# Designing a minibinder for a GCN5-related N-acetyltransferase

The target is a GCN5-related N-acetyltransferase from *Vibrio caribbeanicus*.

Target sequence: METEIRTFIENDYLTLISWIDNEELNFQWGGPCFTFSLDLDQLWSHYKNSKVPPFILTVSSQPIGYVELVSESDFRFRICRVYIHDGFRGKGLAKKMLMQVIRLARENYRAKVLSLAVFKDNSVAKHCYQSLGFIEKQMIQRTFNEECWDLLMMEKNL

Starting binder sequence: SLADELAAQLNERLSREQLKEVARFQQEFRRAVRRGEPIDLEAFDFSSFTDEEVDLMIDYFKAARLEPTPEEEERMRAILEALREFARRQ

A model of the two together, with the target as the first chain:
């Protein structure tokens, strides 16, 4: 499949909201930044302070995925809120998207370290990240809505 | 893409309050199409929309659904026909 990454813009907000259409997904995708139901007020507020715009993955110009690259320091960035449309999963598209994000982080943002978190039980995502050269660093716990969740922190040196 | 063009038109032509209702409906619409669950049209208020704005919204929902199965396509058609009728009676 021919893939391309482009900048996520306000015209994409309705599309993203339509993708994040249940409470479990919203929590897993959005973490502490969003509450279900995802809405325009939350998106308008979230992007006011972004140093790096989010990105959309397209296949033949059709939006099918979303990812954020969040600056933690001058040379350290976190990959967040990775999503692939449910009709396009299992086709290696998350890996293709992340390969392009890694390149952008290195080339456009001079990143030296990329980090991410993955839920302990998400072995599919974990194996994808390992195939991209991310290495397990530590397990942490985060509390969301009074529930405790195990997250695996992973890093890749660029 | 056609969906991107229609989304841009919605963002240009609709008020923020109208866009909020579109976004709220779209979440339920996508779930209803994917899961075959009924959607409660009475939970939504389209009384501020012109017929032209409703048509634009419906065109966007049709264009935004990626690779629907035949079953999903039929559910989509049925819901959107009901939505058009419901909104126009407002």
């Amino acid at each position: 499949m021919e893939t391309e990454i482009r900048t996520f813009i306000e015209n994409d907000y309705l599309t993203l909201i339509s993708w994040i259409d249940n409470e479990e997904l919203n929590f897993q995708w959005g973490g502490p930044c969003f509450t279900f139901s995802l809405d325009l007020d939350q998106l308008w507020s979230h992007y006011k302070n972004s140093k790096v715009p989010p990105f959309i993955l397209t296949v033949s110009s059709q939006p099918i995925g979303y990812v954020e690259l969040v600056s933690e320091s001058d040379f350290r960035f976190r990959i967040c809120r990775v999503y692939i449309h449910d009709g396009f999963r299992g086709k290696g598209l998350a890996k293709k998207m992340l390969m392009q994000v890694i390149r952008l982080a290195r080339e456009n943002y001079r990143a030296k370290v990329l980090s991410l978190a993955v839920f302990k039980d998400n072995s599919v995502a974990k194996h994808c990240y390992q195939s991209l050269g991310f290495i397990e660093k530590q397990m942490i716990q985060r509390t969301f809505n009074e529930e405790c969740w195990d997250l695996l922190m992973m890093e890749k040196n660029l | 893409s056609l969906a991107d063009e229609l989304a841009a038109q919605l963002n240009e032509r609709l008020s923020r309050e109208q866009l909020k209702e579109v976004a709220r409906f779209q979440q339920e619409f996508r779930r209803a199409v994917r899961r075959g669950e009924p959607i409660d049209l009475e939970a939504f208020d389209f009384s501020s929309f012109t017929d032209e704005e409703v048509d634009l919204m419906i065109d966007y929902f049709k264009a935004a659904r990626l690779e629907p199965t035949p079953e999903e396509e039929e559910r989509m058609r049925a819901i959107l026909e009901a939505l058009r009728e419901f909104a126009r009676r407002q």

All structures and binding outcomes here are computed predictions, not measurements.

## L10F and N11K

In the binder's first helix, L10 grazes target L14, while N11 lightly touches target E10, N11 and L14. Do L10F and N11K improve complementarity with the target?

No, predicted binding worsens greatly, and the starting design remains the current lead. The variant has no reliable pose, so contacts cannot explain the result or separate the two replacements.

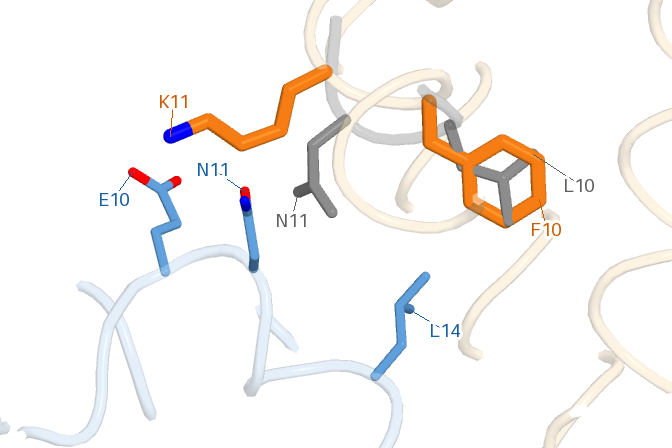
Binder replacements L10F and N11K near target E10, N11 and L14, with old side chains in gray, new ones in orange and target residues in blue. Dashes in these pictures mark polar contacts in a single prediction; the discussion ignores those that don't recur across predictions.

## Y60W

Y60, in the binder's third helix, rests against target L14 and hydrogen-bonds to T15, including its backbone. What happens to binding with Y60W?

Predicted binding is roughly unchanged, and the replacement is not kept. Tryptophan holds the L14 contact but loses the hydrogen bonds. Those bonds may matter little, or the larger ring may compensate.

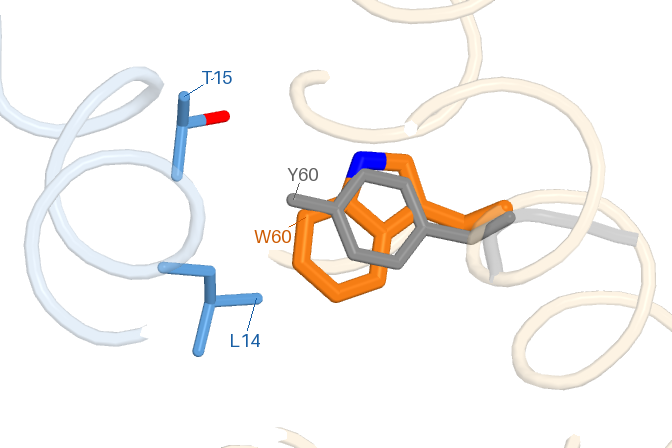
Binder Y60W beside target L14 and T15.

## N11F

Binder N11 only brushes target E10, N11 and L14. Does the N11F variant outperform the current lead?

It does in the prediction, and becomes the new lead. Phenylalanine packs against all of those residues and reaches target L40. A large nonpolar ring probably covers this leucine-bearing surface better than a small amide can.

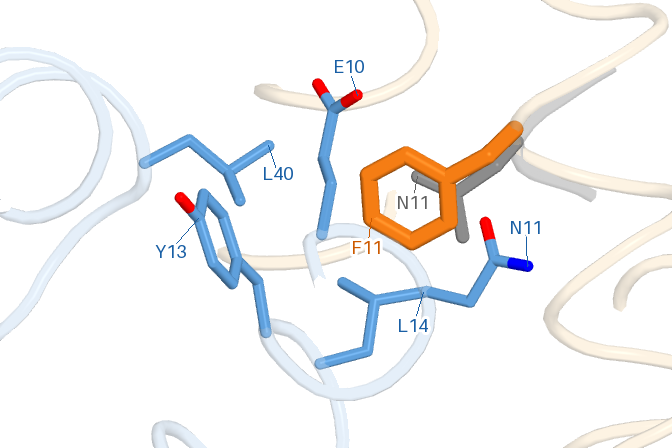
Binder N11F with target E10, N11, Y13, L14 and L40.

## R16Y and Y60P

R16, in the binder's second helix, lies against target W44, while Y60 contacts target L14 and T15. Which way does affinity move with R16Y and Y60P?

Predicted affinity falls sharply, and neither is kept. Y16 packs against target L40 and W44 and hydrogen-bonds to D41, but P60 makes no lasting contact. Proline removes the ring from L14 and may disrupt the third helix, though R16Y could also contribute.

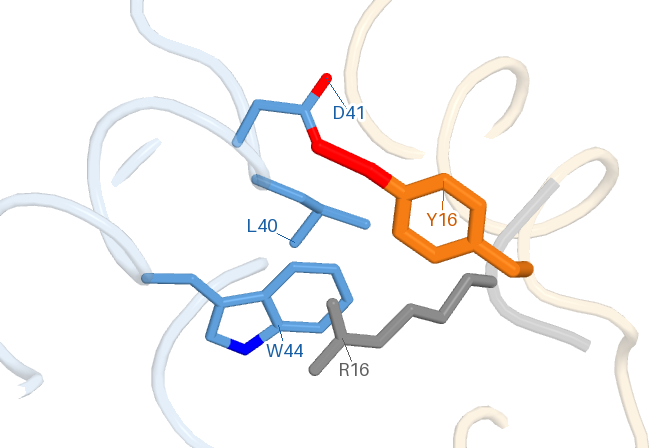
Binder R16Y near target L40, D41 and W44.

## L10E and R34N

Binder L10 just reaches target L14, and R34, in the second helix, forms salt bridges with target D21 and D86. Do L10E and R34N make a better fit?

No, predicted binding is far worse, with no dependable pose, so the current lead stands. Asparagine cannot form arginine's salt bridges, and glutamate may unsettle a nonpolar site in the binder. Neither explanation is tested separately.

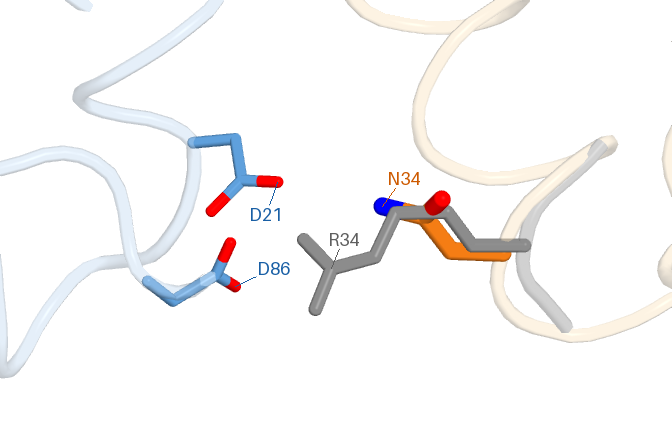
Binder R34N near target D21 and D86, with the variant laid onto the earlier design's pose.

## R30A and Y60W

R30, in the binder's second helix, packs against target S18, hydrogen-bonds to its backbone and forms a salt bridge with D21. Binder Y60 contacts target L14 and T15. What happens if we combine R30A and Y60W?

Predicted binding improves, and both enter the current lead. A30 only skims target S18 and D21, while W60 stays on L14, so the contacts do not explain the gain. Y60W alone was neutral before N11F was added, which hints at a role for R30A without establishing it. Perhaps the cost of confining a long, charged side chain outweighed its bonds.

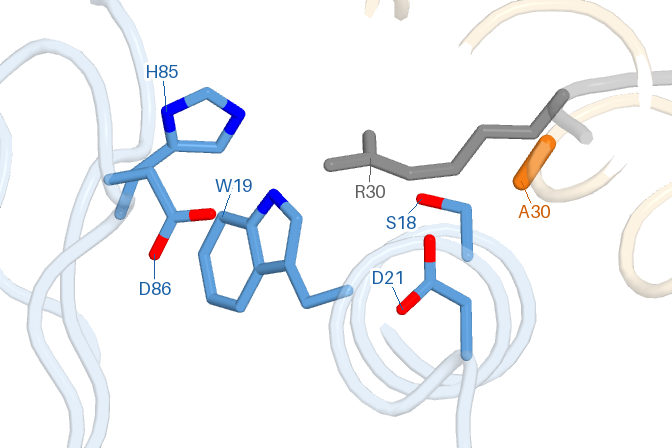
Binder R30A with target S18, W19, D21, H85 and D86.

## R16Q and L66N

Binder R16 rests on target W44, and L66, in a binder loop, nestles against target Q62, H85 and F88. Is it fair to say that the variant with R16Q and L66N beats the current lead?

No, it is predicted to underperform by a wide margin and is dropped. Q16 still meets W44. N66 touches Q62 and F88 and hydrogen-bonds to Q62 and the backbone of target P63, but loses H85. Polar bonds may be a poor substitute for leucine beside these rings, although the replacements' effects are entangled.

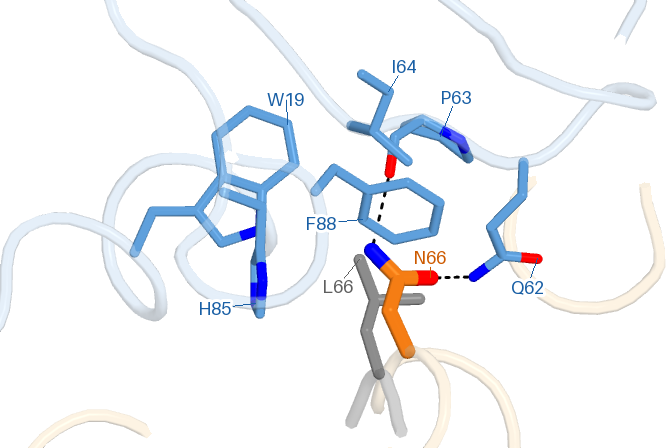
Binder L66N among target W19, Q62, P63, I64, H85 and F88.

## L66S

Binder L66 packs against target Q62, H85 and F88. In which direction does affinity move with L66S alone?

Downward, in the prediction, so leucine stays. Serine hydrogen-bonds to Q62 but gives up the packing. This isolated replacement suggests that the site prefers nonpolar bulk to a hydrogen bond, consistent with the L66N variant.

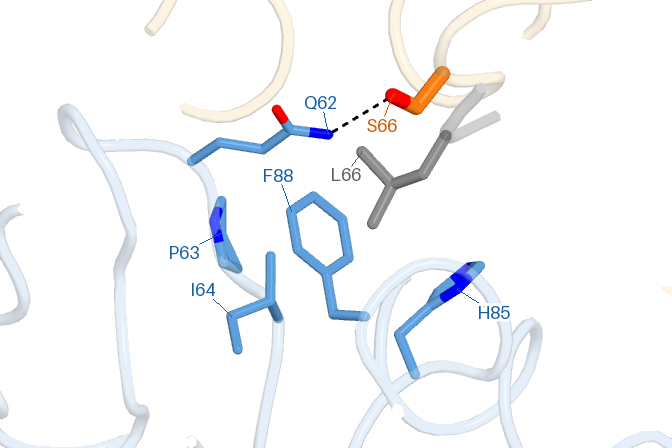
Binder L66S near target Q62, P63, I64, H85 and F88.

## F11K and W60F

Binder F11 covers target E10, N11 and L14, and binder W60 also leans on L14. Do F11K and W60F improve complementarity?

No, modelled binding worsens greatly, and both are discarded. K11 keeps E10 and N11 but loses L14, and forms no salt bridge with E10. F60 still meets L14. Exchanging a ring for a charge beside that leucine is a plausible cause, but the smaller ring at position 60 may also matter.

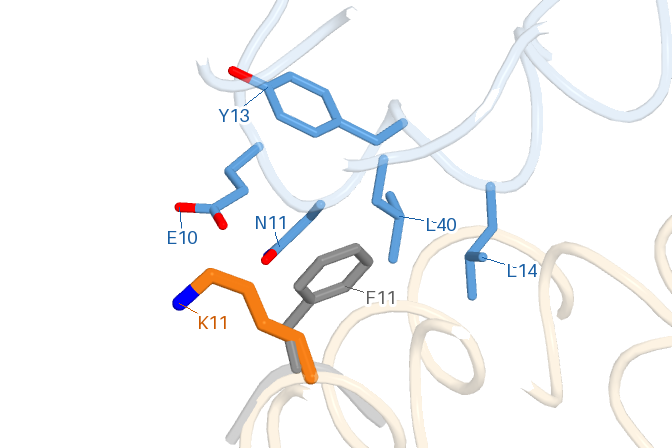
Binder F11K with target E10, N11, Y13, L14 and L40.

## F11I and A30N

Binder F11 sits against target E10, N11 and L14, while A30 has only glancing contact with target S18 and D21. What becomes of binding with F11I and A30N?

It is predicted to weaken, leaving the current lead in place. I11 scarcely reaches E10 and N11 and loses L14, while N30 hydrogen-bonds to the S18 backbone. Isoleucine may be nonpolar enough but too short, though A30N could share responsibility.

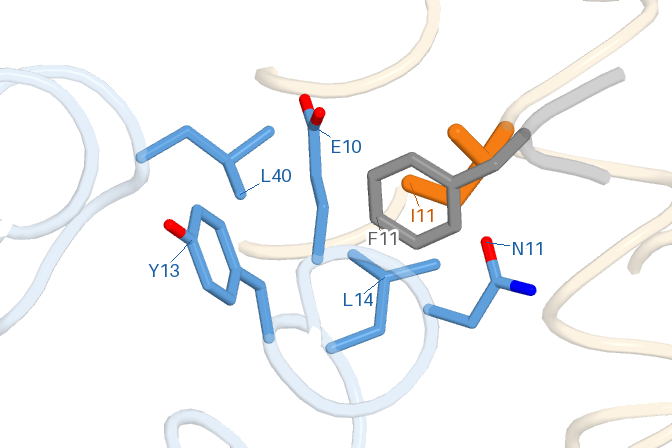
Binder F11I beside target E10, N11, Y13, L14 and L40.

## Q26A and P68R

Q26, in the binder's second helix, packs against target S18. P68, in a binder loop, has no stable target contact. Does the variant with Q26A and P68R outperform the current lead?

Yes, it is predicted to bind better, and both are carried forward. A26 only grazes S18, and R68 has no stable contact either. Elsewhere, binder A30 and R31 now pack against target D21, and W60 against T15. A shorter side chain may let the helix settle closer, but an indirect effect of P68R is also possible.

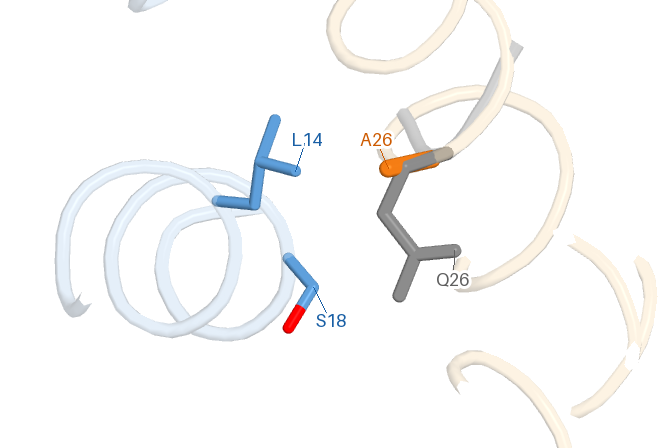
Binder Q26A near target L14 and S18.

## S1A and F11Y

S1, at the binder's N-terminus, touches target S61 and hydrogen-bonds to its backbone. Binder F11 packs against target E10, N11 and L14. Where does affinity go with S1A and F11Y?

Predicted affinity goes down, and neither is retained. A1 touches target S61 and Q62 but loses the hydrogen bond. Y11 keeps the ring's packing and adds a hydrogen bond to the E10 backbone. The lost terminal bond or the cost of partly burying a hydroxyl might be responsible; the contacts do not settle it.

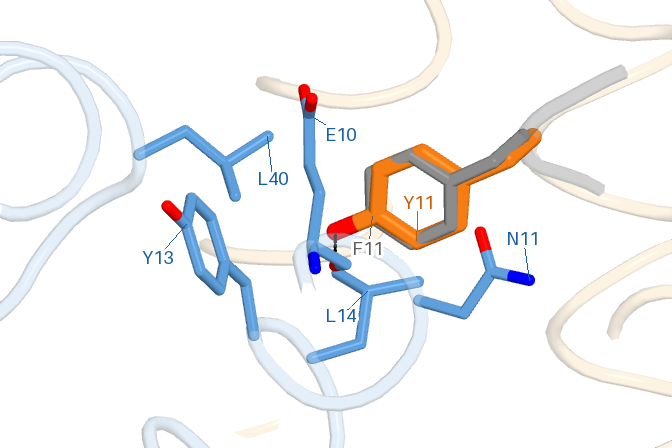
Binder F11Y with target E10, N11, Y13, L14 and L40.

## R16M and Q27L

Binder R16 lies on target W44. Q27, in the second helix, packs against target I17 and hydrogen-bonds to the backbones of I17 and I20. Do R16M and Q27L suit the interface better?

No, computed binding worsens, and the current lead holds. M16 keeps W44, while L27 moves to target D21, F36 and S37. Leucine's side chain cannot make glutamine's hydrogen bonds, a likely cost, although R16M may contribute too.

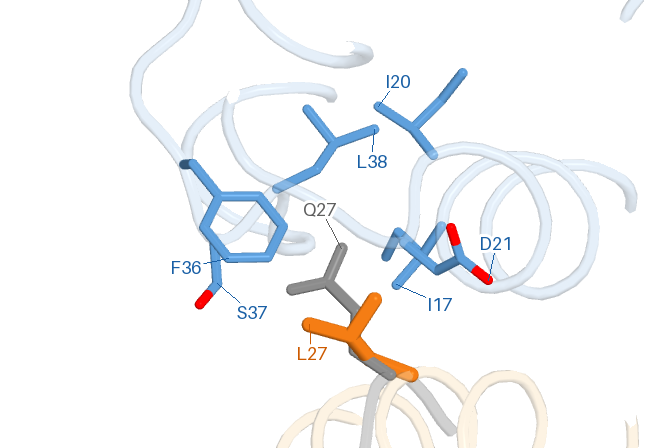
Binder Q27L among target I17, I20, D21, F36, S37 and L38.

## R16Y and A23M

Binder R16 contacts target W44, and A23, in the same helix, fits against target I17 and L40. What happens to binding with R16Y and A23M?

It is predicted to become much weaker, so both are set aside. Y16 keeps W44 and hydrogen-bonds to target D41, while M23 meets target Y13, L14 and L40. The pose shifts, breaking binder D4's salt bridge with target R6 and binder S1's contact with target S61. Methionine may be too large for alanine's niche, but R16Y is not tested alone.

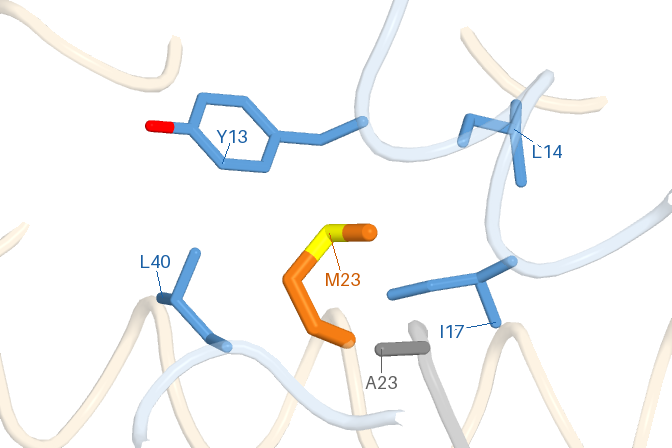
Binder A23M near target Y13, L14, I17 and L40.

## A63N

A63, in the binder's third helix, makes faint contact with target Q62. Does the A63N variant outperform the current lead?

No, predicted performance is on par, and alanine stays. N63 has no persistent target contact. Binder R65 gains a salt bridge with target D86, while binder L66 loses target H85. These changes may offset each other, and position 63 itself appears peripheral.

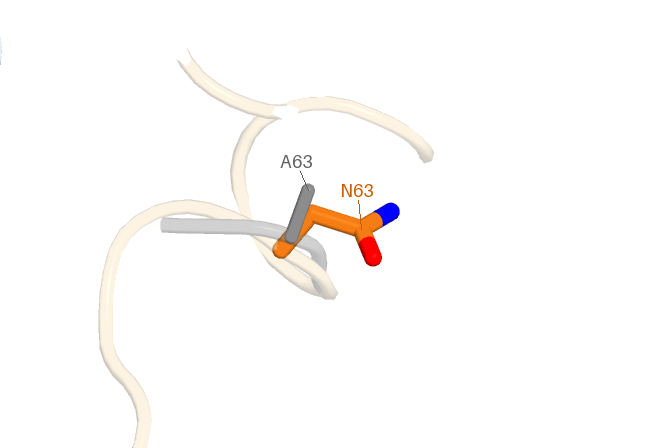
Binder A63N, with no target residue close enough to be drawn.

## The final design

The best design carries N11F, Q26A, R30A, Y60W and P68R. It is predicted to bind far better than the starting design, with a confidently modelled interface.

Final binder sequence: SLADELAAQLFERLSREQLKEVARFAQEFARAVRRGEPIDLEAFDFSSFTDEEVDLMIDWFKAARLERTPEEEERMRAILEALREFARRQ

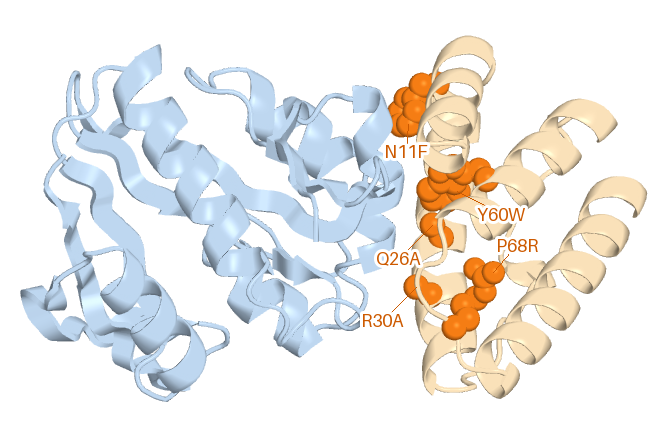
The final complex, with the target in pale blue, the binder in pale orange and side chains that differ from the start as orange spheres.

## What this target wants from a binder

The predictions favor nonpolar cover around target L14, supplied by binder F11, V22 and an aromatic ring at position 60, where tyrosine and tryptophan perform similarly. They also favor leucine at binder position 66, against target Q62, H85 and F88. Positions 11 and 66 have the clearest support, from single replacements.

Along the binder's second helix, the favored design has alanines at positions 23, 26 and 30, facing target I17, S18 and D21. Its polar anchors are binder Q27 on the backbone of target I17 and I20, and salt bridges from binder R34 to target D21 and D86, binder K20 to target D41, and binder D4 to target R6. Binder R16 rests on target W44, and every variant replacing it fares worse, though always with a second replacement.

The predictions argue against small polar residues at binder position 66. Less certainly, because the evidence comes from paired replacements, they discourage changing L10, lysine or isoleucine at 11, bulk at 23, proline at 60, and removing the polar groups at 27 and 34. An added hydrogen bond does not by itself predict better binding, especially when it comes at the expense of packing.